# Designing an antibody against a HicB family antitoxin

The target is a bacterial HicB family antitoxin from a type II toxin-antitoxin system.

Target sequence: MLYRIPLVFTPQPEGGYTVTSPVLPELITEGDTLEEANANVRDALDAVLELYAEQRRPLPAGIAVPAQGEVVWSDSLVPCR

Starting antibody Fv, with heavy (HC) and light (LC) chains each numbered sequentially: VH: QVQLVQSGAEVKKPGSSVKVSCKASGGTFNNNPISWVRQAPGQGLEWMGWIVPSDGETNYAQKFQGRVIITADESSNTAYMELNSLKSEDTAVYYCAKKVLKYTASGGGVSTNMKVIWGQGTMVTVSS VL: DIVLTQTPLSLPVSLGDQASISCRSSQSQPDSYGNSQLHWYLQKPGQSPKLLIYKASNRASGVPDRFSGSGSGTDFTLKISRVEAEDLGVYFCSQKNPGARYTFGAGTKLELK

This is the structural model for those sequences.
């Protein structure tokens, strides 16, 4: 089962990014660079999903990716060289 | 647990260069920046810069811009700091360090923990 | 870059005393959530620095609860409620600067009277 989690990368005044999700309020992380922030999202997301499971909370509606055989669009945030 | 292991002590002459290595053991660098920090004998800590090993992005303190070169070899899990045009005031212990954030579900929420892993330090002595 | 001014530079104590160390930043630099990216380290003789407090007030893993951090904006304080022999050494504050650069304070040496 795949889930598409929307992310908001907010540039910090001191550099780097804070990352949040409009659909998962508990997802908050950061990084000094885009690459560090992306790496930390994975660990933070795992903890948030574990929290929802512990609390028996349903995941937000509409984030599940459709069944196999359908095109899945994805975005990637990359630095300009 | 990940450890940072640095190369051995060096004695250098003024005007030469030094290259100190920092190898991750028991894990990988991942996408975390690796910082270099030095400490002259009896003095405080001085941040020199960092590198992101995965893409080579660097950031240098203004004081060291033009003299320091920080590189990384992701395949060997090793970062390097090269300091050129050495002077006696560059005599110091040089540390590498890595900041790690960890997240856990506990106590009905998500807690954040920050950890900083330091290398053992490398003494560089610059003497004529 | 941001300048961190620590006071005092030397703090003589007796074991069991309360200790208080100040770090003043030349510029307030909260992140977009209002967190201060100010951290405290202890360096014992012959050792690498060790993180004690991160983001002004959070104890790192394994740090005893006699250590506490406080402050916001430009004024930050590290307190030790009852000094033990293992707490002796040099305390540094560090702050993230614009451009994701870092600076350290000059250090405060906690030493026996």
């Amino acid at each position: 089962m795949l889930y598409r989690i929307p992310l908001v990368f907010t540039p910090q005044p001191e550099g780097g990014y804070t990352v949040t999700s409009p659909v998962l309020p508990e997802l908050i992380t950061e990084g000094d660079t885009l690459e560090e922030a992306n790496a930390n999202v994975r660990d933070a997301l795992d903890a948030v999903l574990e929290l929802y499971a512990e609390q028996r909370r349903p995941l937000p509606a509409g984030i599940a990716v459709p069944a196999q055989g359908e095109v899945v669009w994805s975005d990637s945030l990359v630095p300009c060289r | 647990q990940v450890q940072l292991v640095q190369s051995g002590a060096e004695v250098k002459k003024p005007g030469s260069s030094v290259k100190v290595s920092c190898k991750a053991s028991g894990g990988t660098f991942n996408n975390n920046p690796i910082s270099w920090v030095r400490q002259a004998p009896g003095q405080g800590l001085e941040w020199m810069g960092w590198i992101v090993p995965s893409d080579g992005e660097t950031n240098y303190a203004q004081k060291f811009q033009g003299r320091v070169i920080i590189t990384a070899d992701e395949s060997s899990n090793t970062a390097y700091m090269e300091l050129n045009s050495l002077k006696s005031e560059d005599t110091a212990v040089y540390y590498c360090a890595k900041k790690v954030l960890k997240y856990t579900a506990s106590g009905g929420g998500v807690s954040t923990n920050m950890k900083v892993i330091w290398g053992q330090g490398t003494m560089v002595t610059v003497s004529s | 870059d941001i300048v961190l001014t620590q006071t005092p530079l030397s703090l003589p104590v007796s074991l069991g005393d309360q200790a208080s160390i100040s770090c003043r930043s030349s510029q307030s630099q909260p992140d977009s959530y209002g967190n201060s990216q100010l951290h405290w380290y202890l360096q014992k003789p012959g050792q690498s620095p060790k993180l004690l407090i991160y983001k002004a007030s959070n104890r790192a893993s394994g740090v005893p609860d006699r250590f506490s951090g406080s402050g916001s904006g430009t004024d930050f304080t590290l307190k030790i409620s009852r000094v033990e022999a293992e707490d002796l050494g040099v305390y540094f504050c560090s702050q993230k600067n614009p451009g994701a650069r870092y600076t350290f304070g000059a250090g405060t040496k906690l030493e026996l009277k």

Every structure and binding effect described here is a computed prediction, not a measurement.

## The first heavy-chain loop

Q: HC Asn31 rests against the target's Ala39. How would a binder carrying HC p.Asn31Tyr fare against the starting design?

A: Likely better, and it becomes the parent for the next round. Tyr31 keeps the Ala39 contact and reaches target Glu35. Covering more of this helix probably outweighs a lost backbone hydrogen bond between HC Tyr103 and target Asp43.

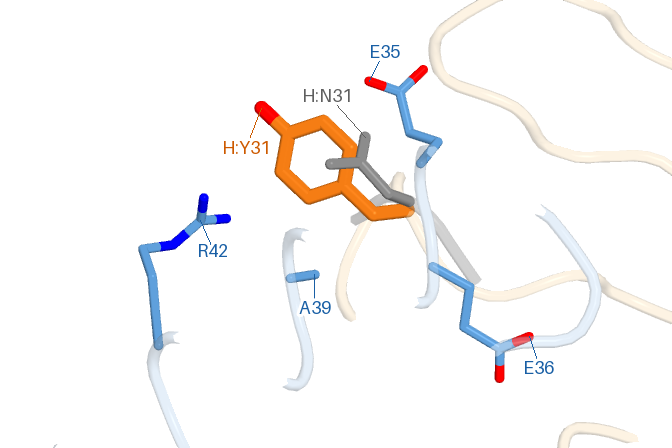
HC p.Asn31Tyr beside target Glu35, Glu36 and Ala39, with the old side chain gray, the new one orange and target residues blue. Here and below, any dashes link polar atoms that lie close in one sampled model; the description keeps to bonds found in a majority of the models.

Q: HC Asn32 grazes target Glu36 and Asn40. True or false: HC p.Asn32Asp lowers predicted binding.

A: True, so the parent stays. The aspartate sits close to Glu36, and their negative charges probably repel.

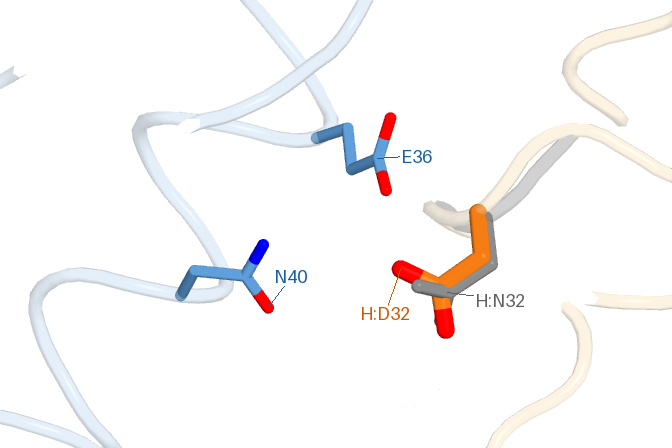
HC p.Asn32Asp with target Glu36 and Asn40.

Q: HC Pro33 lies against target Glu36. How does HC p.Pro33Ala alter recognition?

A: Predicted recognition worsens, and the change is dropped. Alanine hardly reaches Glu36, and HC Lys99 loses its salt bridge to that residue. Proline's ring may supply both packing and a useful loop shape.

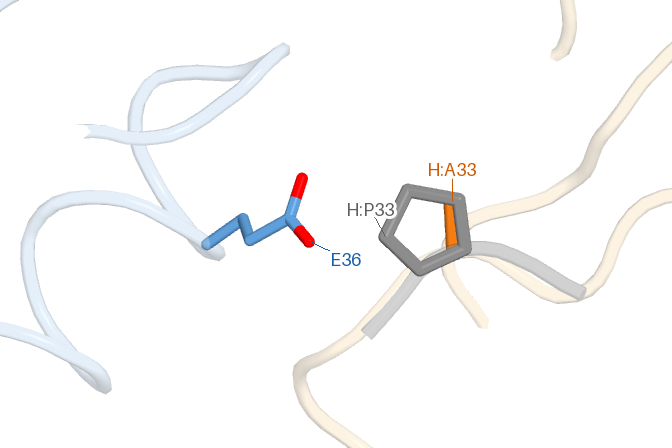
HC p.Pro33Ala with target Glu36.

## The third loops of both chains

Q: LC Pro98 only brushes target Pro13 and Glu14. Would LC p.Pro98Arg outcompete the parent?

A: Plausibly not; they look evenly matched in the prediction, and the parent stays. Arginine remains just as peripheral, forming no salt bridge with Glu14. Small contact gains elsewhere in the light chain bring no evident benefit.

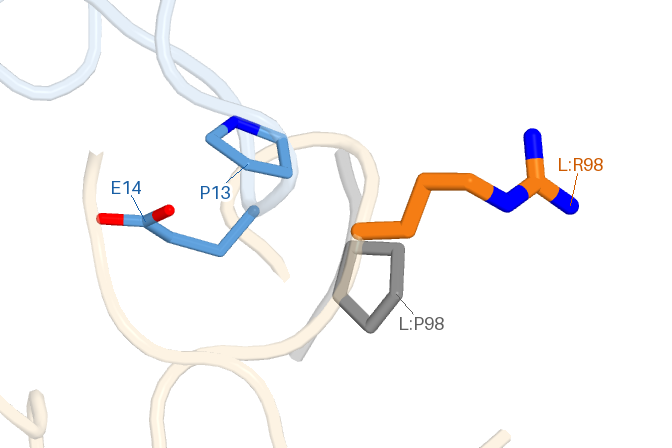
LC p.Pro98Arg with target Pro13 and Glu14.

Q: HC Lys99 forms salt bridges with target Asp32 and Glu36. Is HC p.Lys99Asn predicted to bind more tightly?

A: No, far less tightly, and it is discarded. The variant has no reliable modelled placement on the target. A short, neutral side chain presumably cannot replace a positive charge shared between two acids.

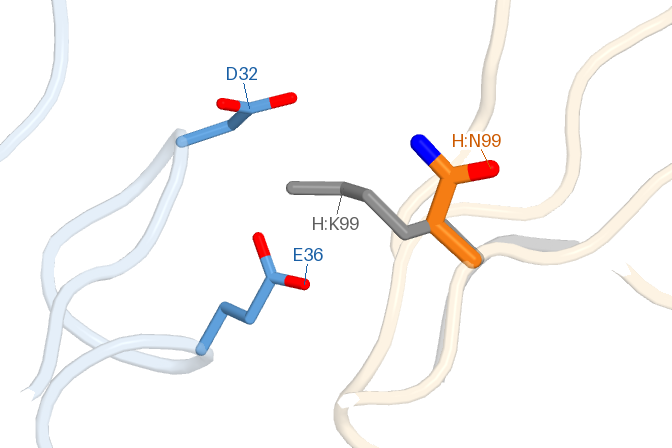
HC p.Lys99Asn with target Asp32 and Glu36.

Q: LC Lys96 touches target Glu14, hydrogen-bonds to Gly15's backbone and forms a salt bridge with Asp32. LC Ala100 shares a backbone hydrogen bond with Glu14 and contacts Gly15 and Asp32. Is LC p.Lys96His + p.Ala100Leu tolerated?

A: No, predicted affinity falls sharply, so neither is kept. His96 retains only the Glu14 contact, and LC Gln37 loses its hydrogen bond to target Glu30. Leu100 keeps alanine's contacts and adds packing against Glu14. Lost polar bonds or leucine's bulk could be responsible; this round cannot separate them.

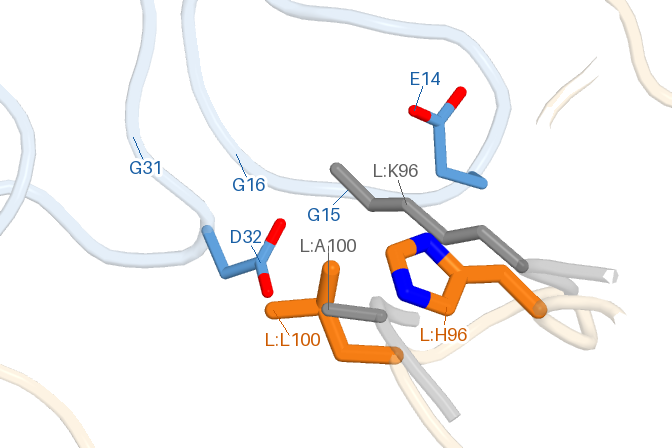
LC p.Lys96His + p.Ala100Leu with target Glu14, Gly15 and Asp32.

Q: HC Gly109 skims target Leu51. How would HC p.Gly109Pro fare against the parent?

A: Likely worse, and glycine stays. Proline makes no lasting target contact, and its rigid ring may deny the loop a shape that glycine allows.

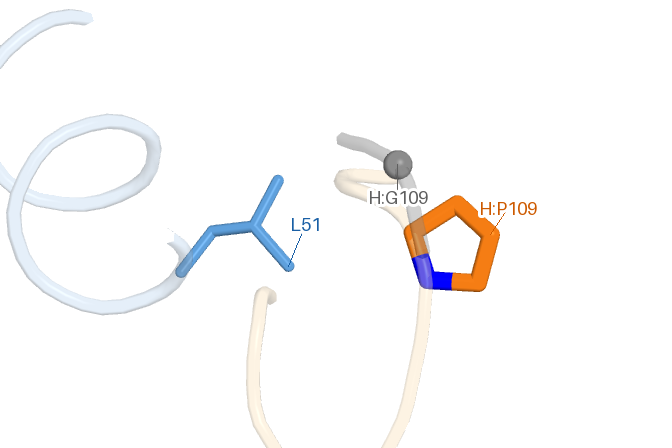
HC p.Gly109Pro with target Leu51.

## The target's strands and acidic patch

Q: LC Tyr33 lies on target Thr18 and Thr20, while LC Tyr102 hydrogen-bonds to target Asp32. True or false: LC p.Tyr33Leu + p.Tyr102Arg lowers predicted binding.

A: False; predicted binding improves, making this the new parent. Leu33 holds only Thr18, Arg102 has no stable partner, and LC Ala100 slips off target Gly15. These losses do not explain the gain. Extra positive charge may suit the acidic target, but neither change is tested alone.

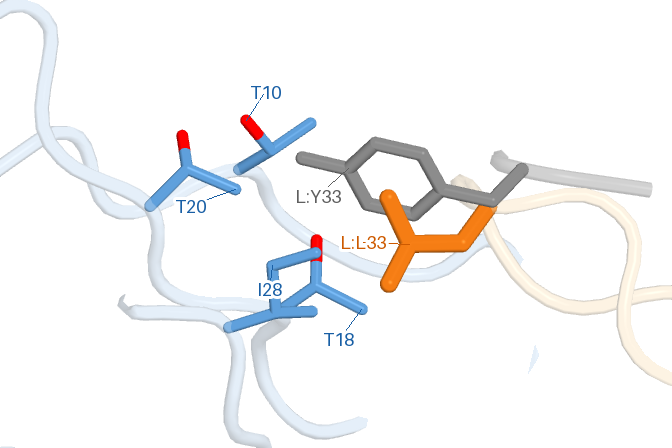
LC p.Tyr33Leu with target Thr10, Thr18, Thr20 and Ile28.

Q: HC Tyr31 contacts target Glu35 and Ala39 and shares a backbone hydrogen bond with Glu36. LC Lys96 still engages target Glu14, Gly15 and Asp32. How does HC p.Tyr31Leu + LC p.Lys96Phe alter recognition?

A: Predicted recognition is essentially unchanged, and the parent stands. Leu31 only grazes the helix, Phe96 makes no consistent contact, and HC Lys99 loses its bridge to Glu36. New packing may compensate: HC Pro33 shifts from Glu36 to Asp32, and LC Pro98 meets target Gln12 and Gly16. So Lys96 appears replaceable, at least in this combination.

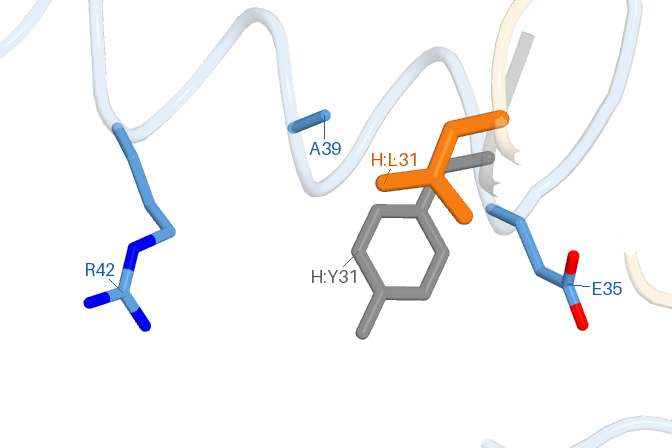
HC p.Tyr31Leu with target Glu35, Ala39 and Arg42.

## The long heavy-chain loop along the helix

Q: HC Gly108 makes glancing contact with target Leu51 and Gln55. Would HC p.Gly108Tyr outcompete the parent?

A: Plausibly not; the prediction puts them level, so glycine remains. The ring finds no steady contact and may face solvent, although HC Gly107 gains a backbone hydrogen bond to Gln55.

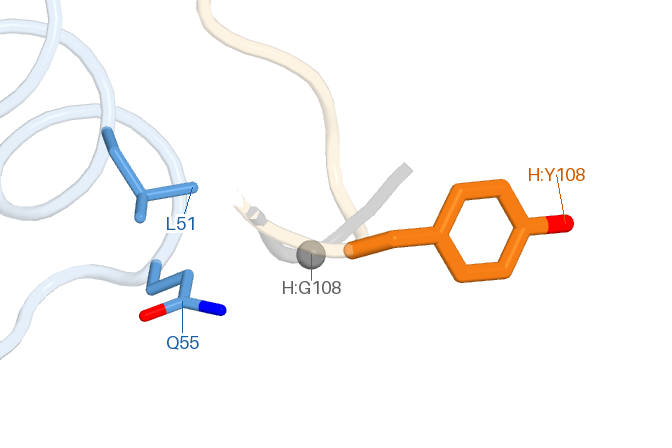
HC p.Gly108Tyr with target Leu51 and Gln55.

Q: HC Tyr103 nestles against target Thr29, Asp43 and Ala44, hydrogen-bonding to Thr29 and, through backbone, to Asp43. LC Lys96 engages target Glu14, Gly15 and Asp32. Is HC p.Tyr103Asp + LC p.Lys96Ile predicted to bind more tightly?

A: No, far less tightly, and both are dropped. No trustworthy complex emerges. Replacing a ring with an acid beside Asp43 is a plausible cause, especially as Lys96 has been replaced without penalty once, but isoleucine may contribute.

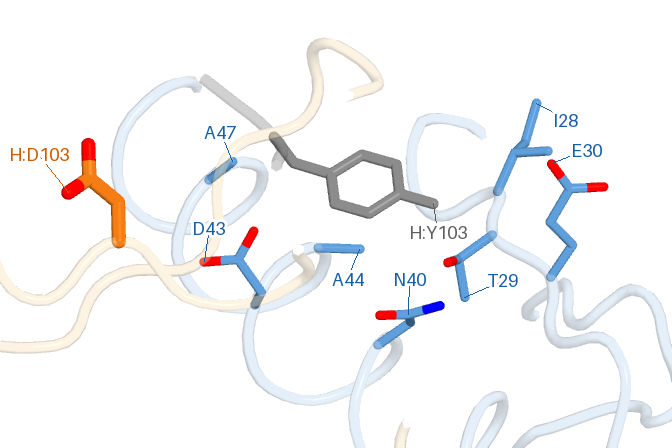
HC p.Tyr103Asp overlaid on the earlier design's pose, with target Thr29, Asn40, Asp43 and Ala44.

Q: HC Glu57 lightly touches target Thr33, and HC Val110 sits against target Ala47, Val48 and Leu51. Is HC p.Glu57Gly + p.Val110Arg tolerated?

A: No, much of the predicted affinity is lost, and the parent stays. The binder's placement becomes uncertain. A long, charged arginine probably fits valine's hydrophobic patch poorly, though the glycine's effect is not isolated.

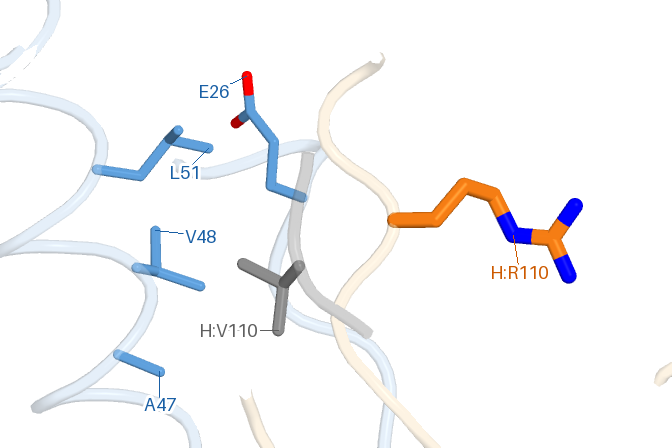
HC p.Val110Arg with target Ala47, Val48 and Leu51.

## Heavy-chain contacts near Glu35 and Asp43

Q: HC Ser54 hydrogen-bonds to target Glu35 and, through backbone, to Arg81. How would HC p.Ser54His fare against the parent?

A: Likely on par, so serine stays. Histidine loses both bonds and merely brushes Glu35, suggesting that they contribute little.

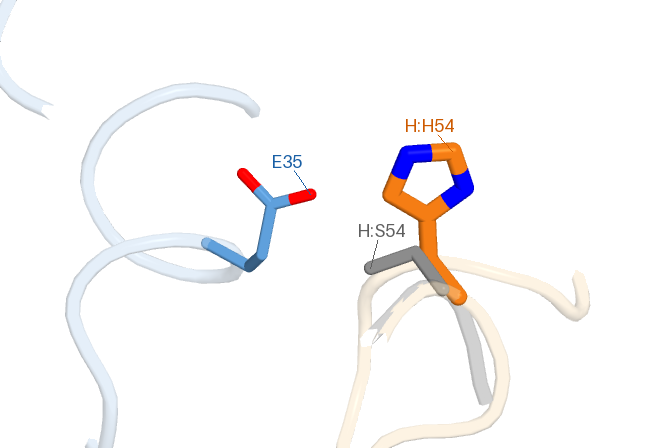
HC p.Ser54His with target Glu35.

Q: HC Asp55 sits near target Glu35, another negative charge. True or false: HC p.Asp55Gly lowers predicted binding.

A: False; it is predicted to bind about as well, and the parent is retained. Glycine removes the charge and just grazes target Arg81. Any repulsion here may be mild, or its relief offset by a looser loop.

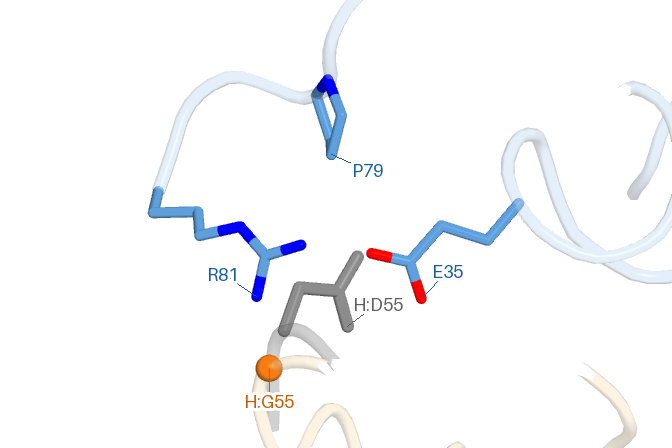
HC p.Asp55Gly with target Glu35, Pro79 and Arg81.

Q: HC Tyr103 still contacts target Thr29, Asp43 and Ala44, with a hydrogen bond to Thr29 and a backbone one to Asp43. How does HC p.Tyr103His alter recognition?

A: Predicted recognition improves greatly, and the change is kept. Histidine preserves those interactions, adds a side-chain hydrogen bond to Asp43 and packs against Asn40. HC Lys102 gains a salt bridge to Asp43, and LC Asp31 meets target Thr18. The smaller ring, with its two nitrogens, probably fits this polar site better.

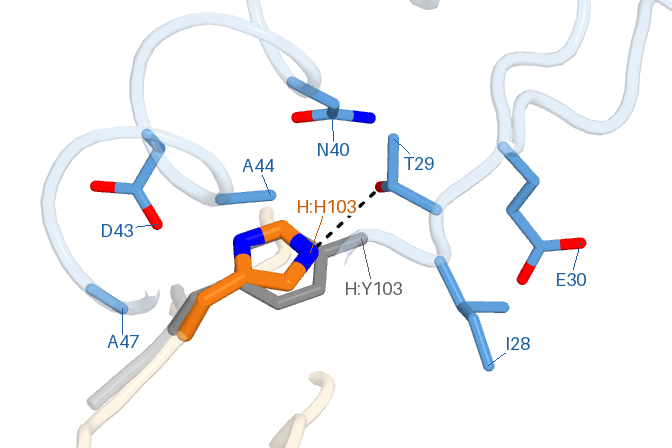
HC p.Tyr103His with target Thr29, Asn40, Asp43 and Ala44.

## What this target wants

The best design combines HC p.Asn31Tyr + p.Tyr103His with LC p.Tyr33Leu + p.Tyr102Arg. It is predicted to bind far better than the starting antibody, with a confidently modelled interface.

Final sequence: VH: QVQLVQSGAEVKKPGSSVKVSCKASGGTFNYNPISWVRQAPGQGLEWMGWIVPSDGETNYAQKFQGRVIITADESSNTAYMELNSLKSEDTAVYYCAKKVLKHTASGGGVSTNMKVIWGQGTMVTVSS VL: DIVLTQTPLSLPVSLGDQASISCRSSQSQPDSLGNSQLHWYLQKPGQSPKLLIYKASNRASGVPDRFSGSGSGTDFTLKISRVEAEDLGVYFCSQKNPGARRTFGAGTKLELK

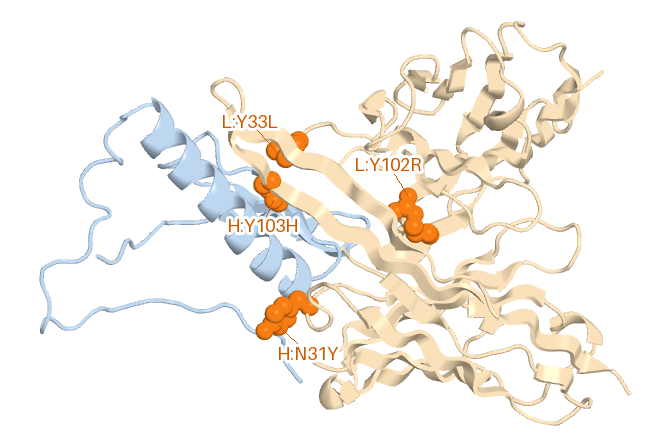
The final complex, with the target pale blue, the binder pale orange and side chains that differ from the start as orange spheres.

The predictions favor a compact, hydrogen-bonding ring at HC 103, between target Thr29 and Asp43, and lysine at HC 99, facing target Asp32 and Glu36. Along the helix, they prefer tyrosine to asparagine at HC 31, a neutral HC Asn32, proline at HC 33 and flexible glycine at HC 109. A small hydrophobic residue at HC 110 appears to suit target Ala47, Val48 and Leu51.

On the light chain, Leu33 and Arg102 are favored as a pair, while Lys55 and Gln37 hold target Glu30, and the backbones of Gly99 and Ala100 hold Glu14. The changes tried at HC 54, 55 and 108 and LC 98 make little predicted difference.

The predictions argue against removing HC Lys99's charge, stiffening HC 109 or adding an acid beside target Glu36. With less certainty, since these changes come in pairs, they also disfavor an acid beside target Asp43, a charge on the hydrophobic patch, and LC His96 combined with Leu100.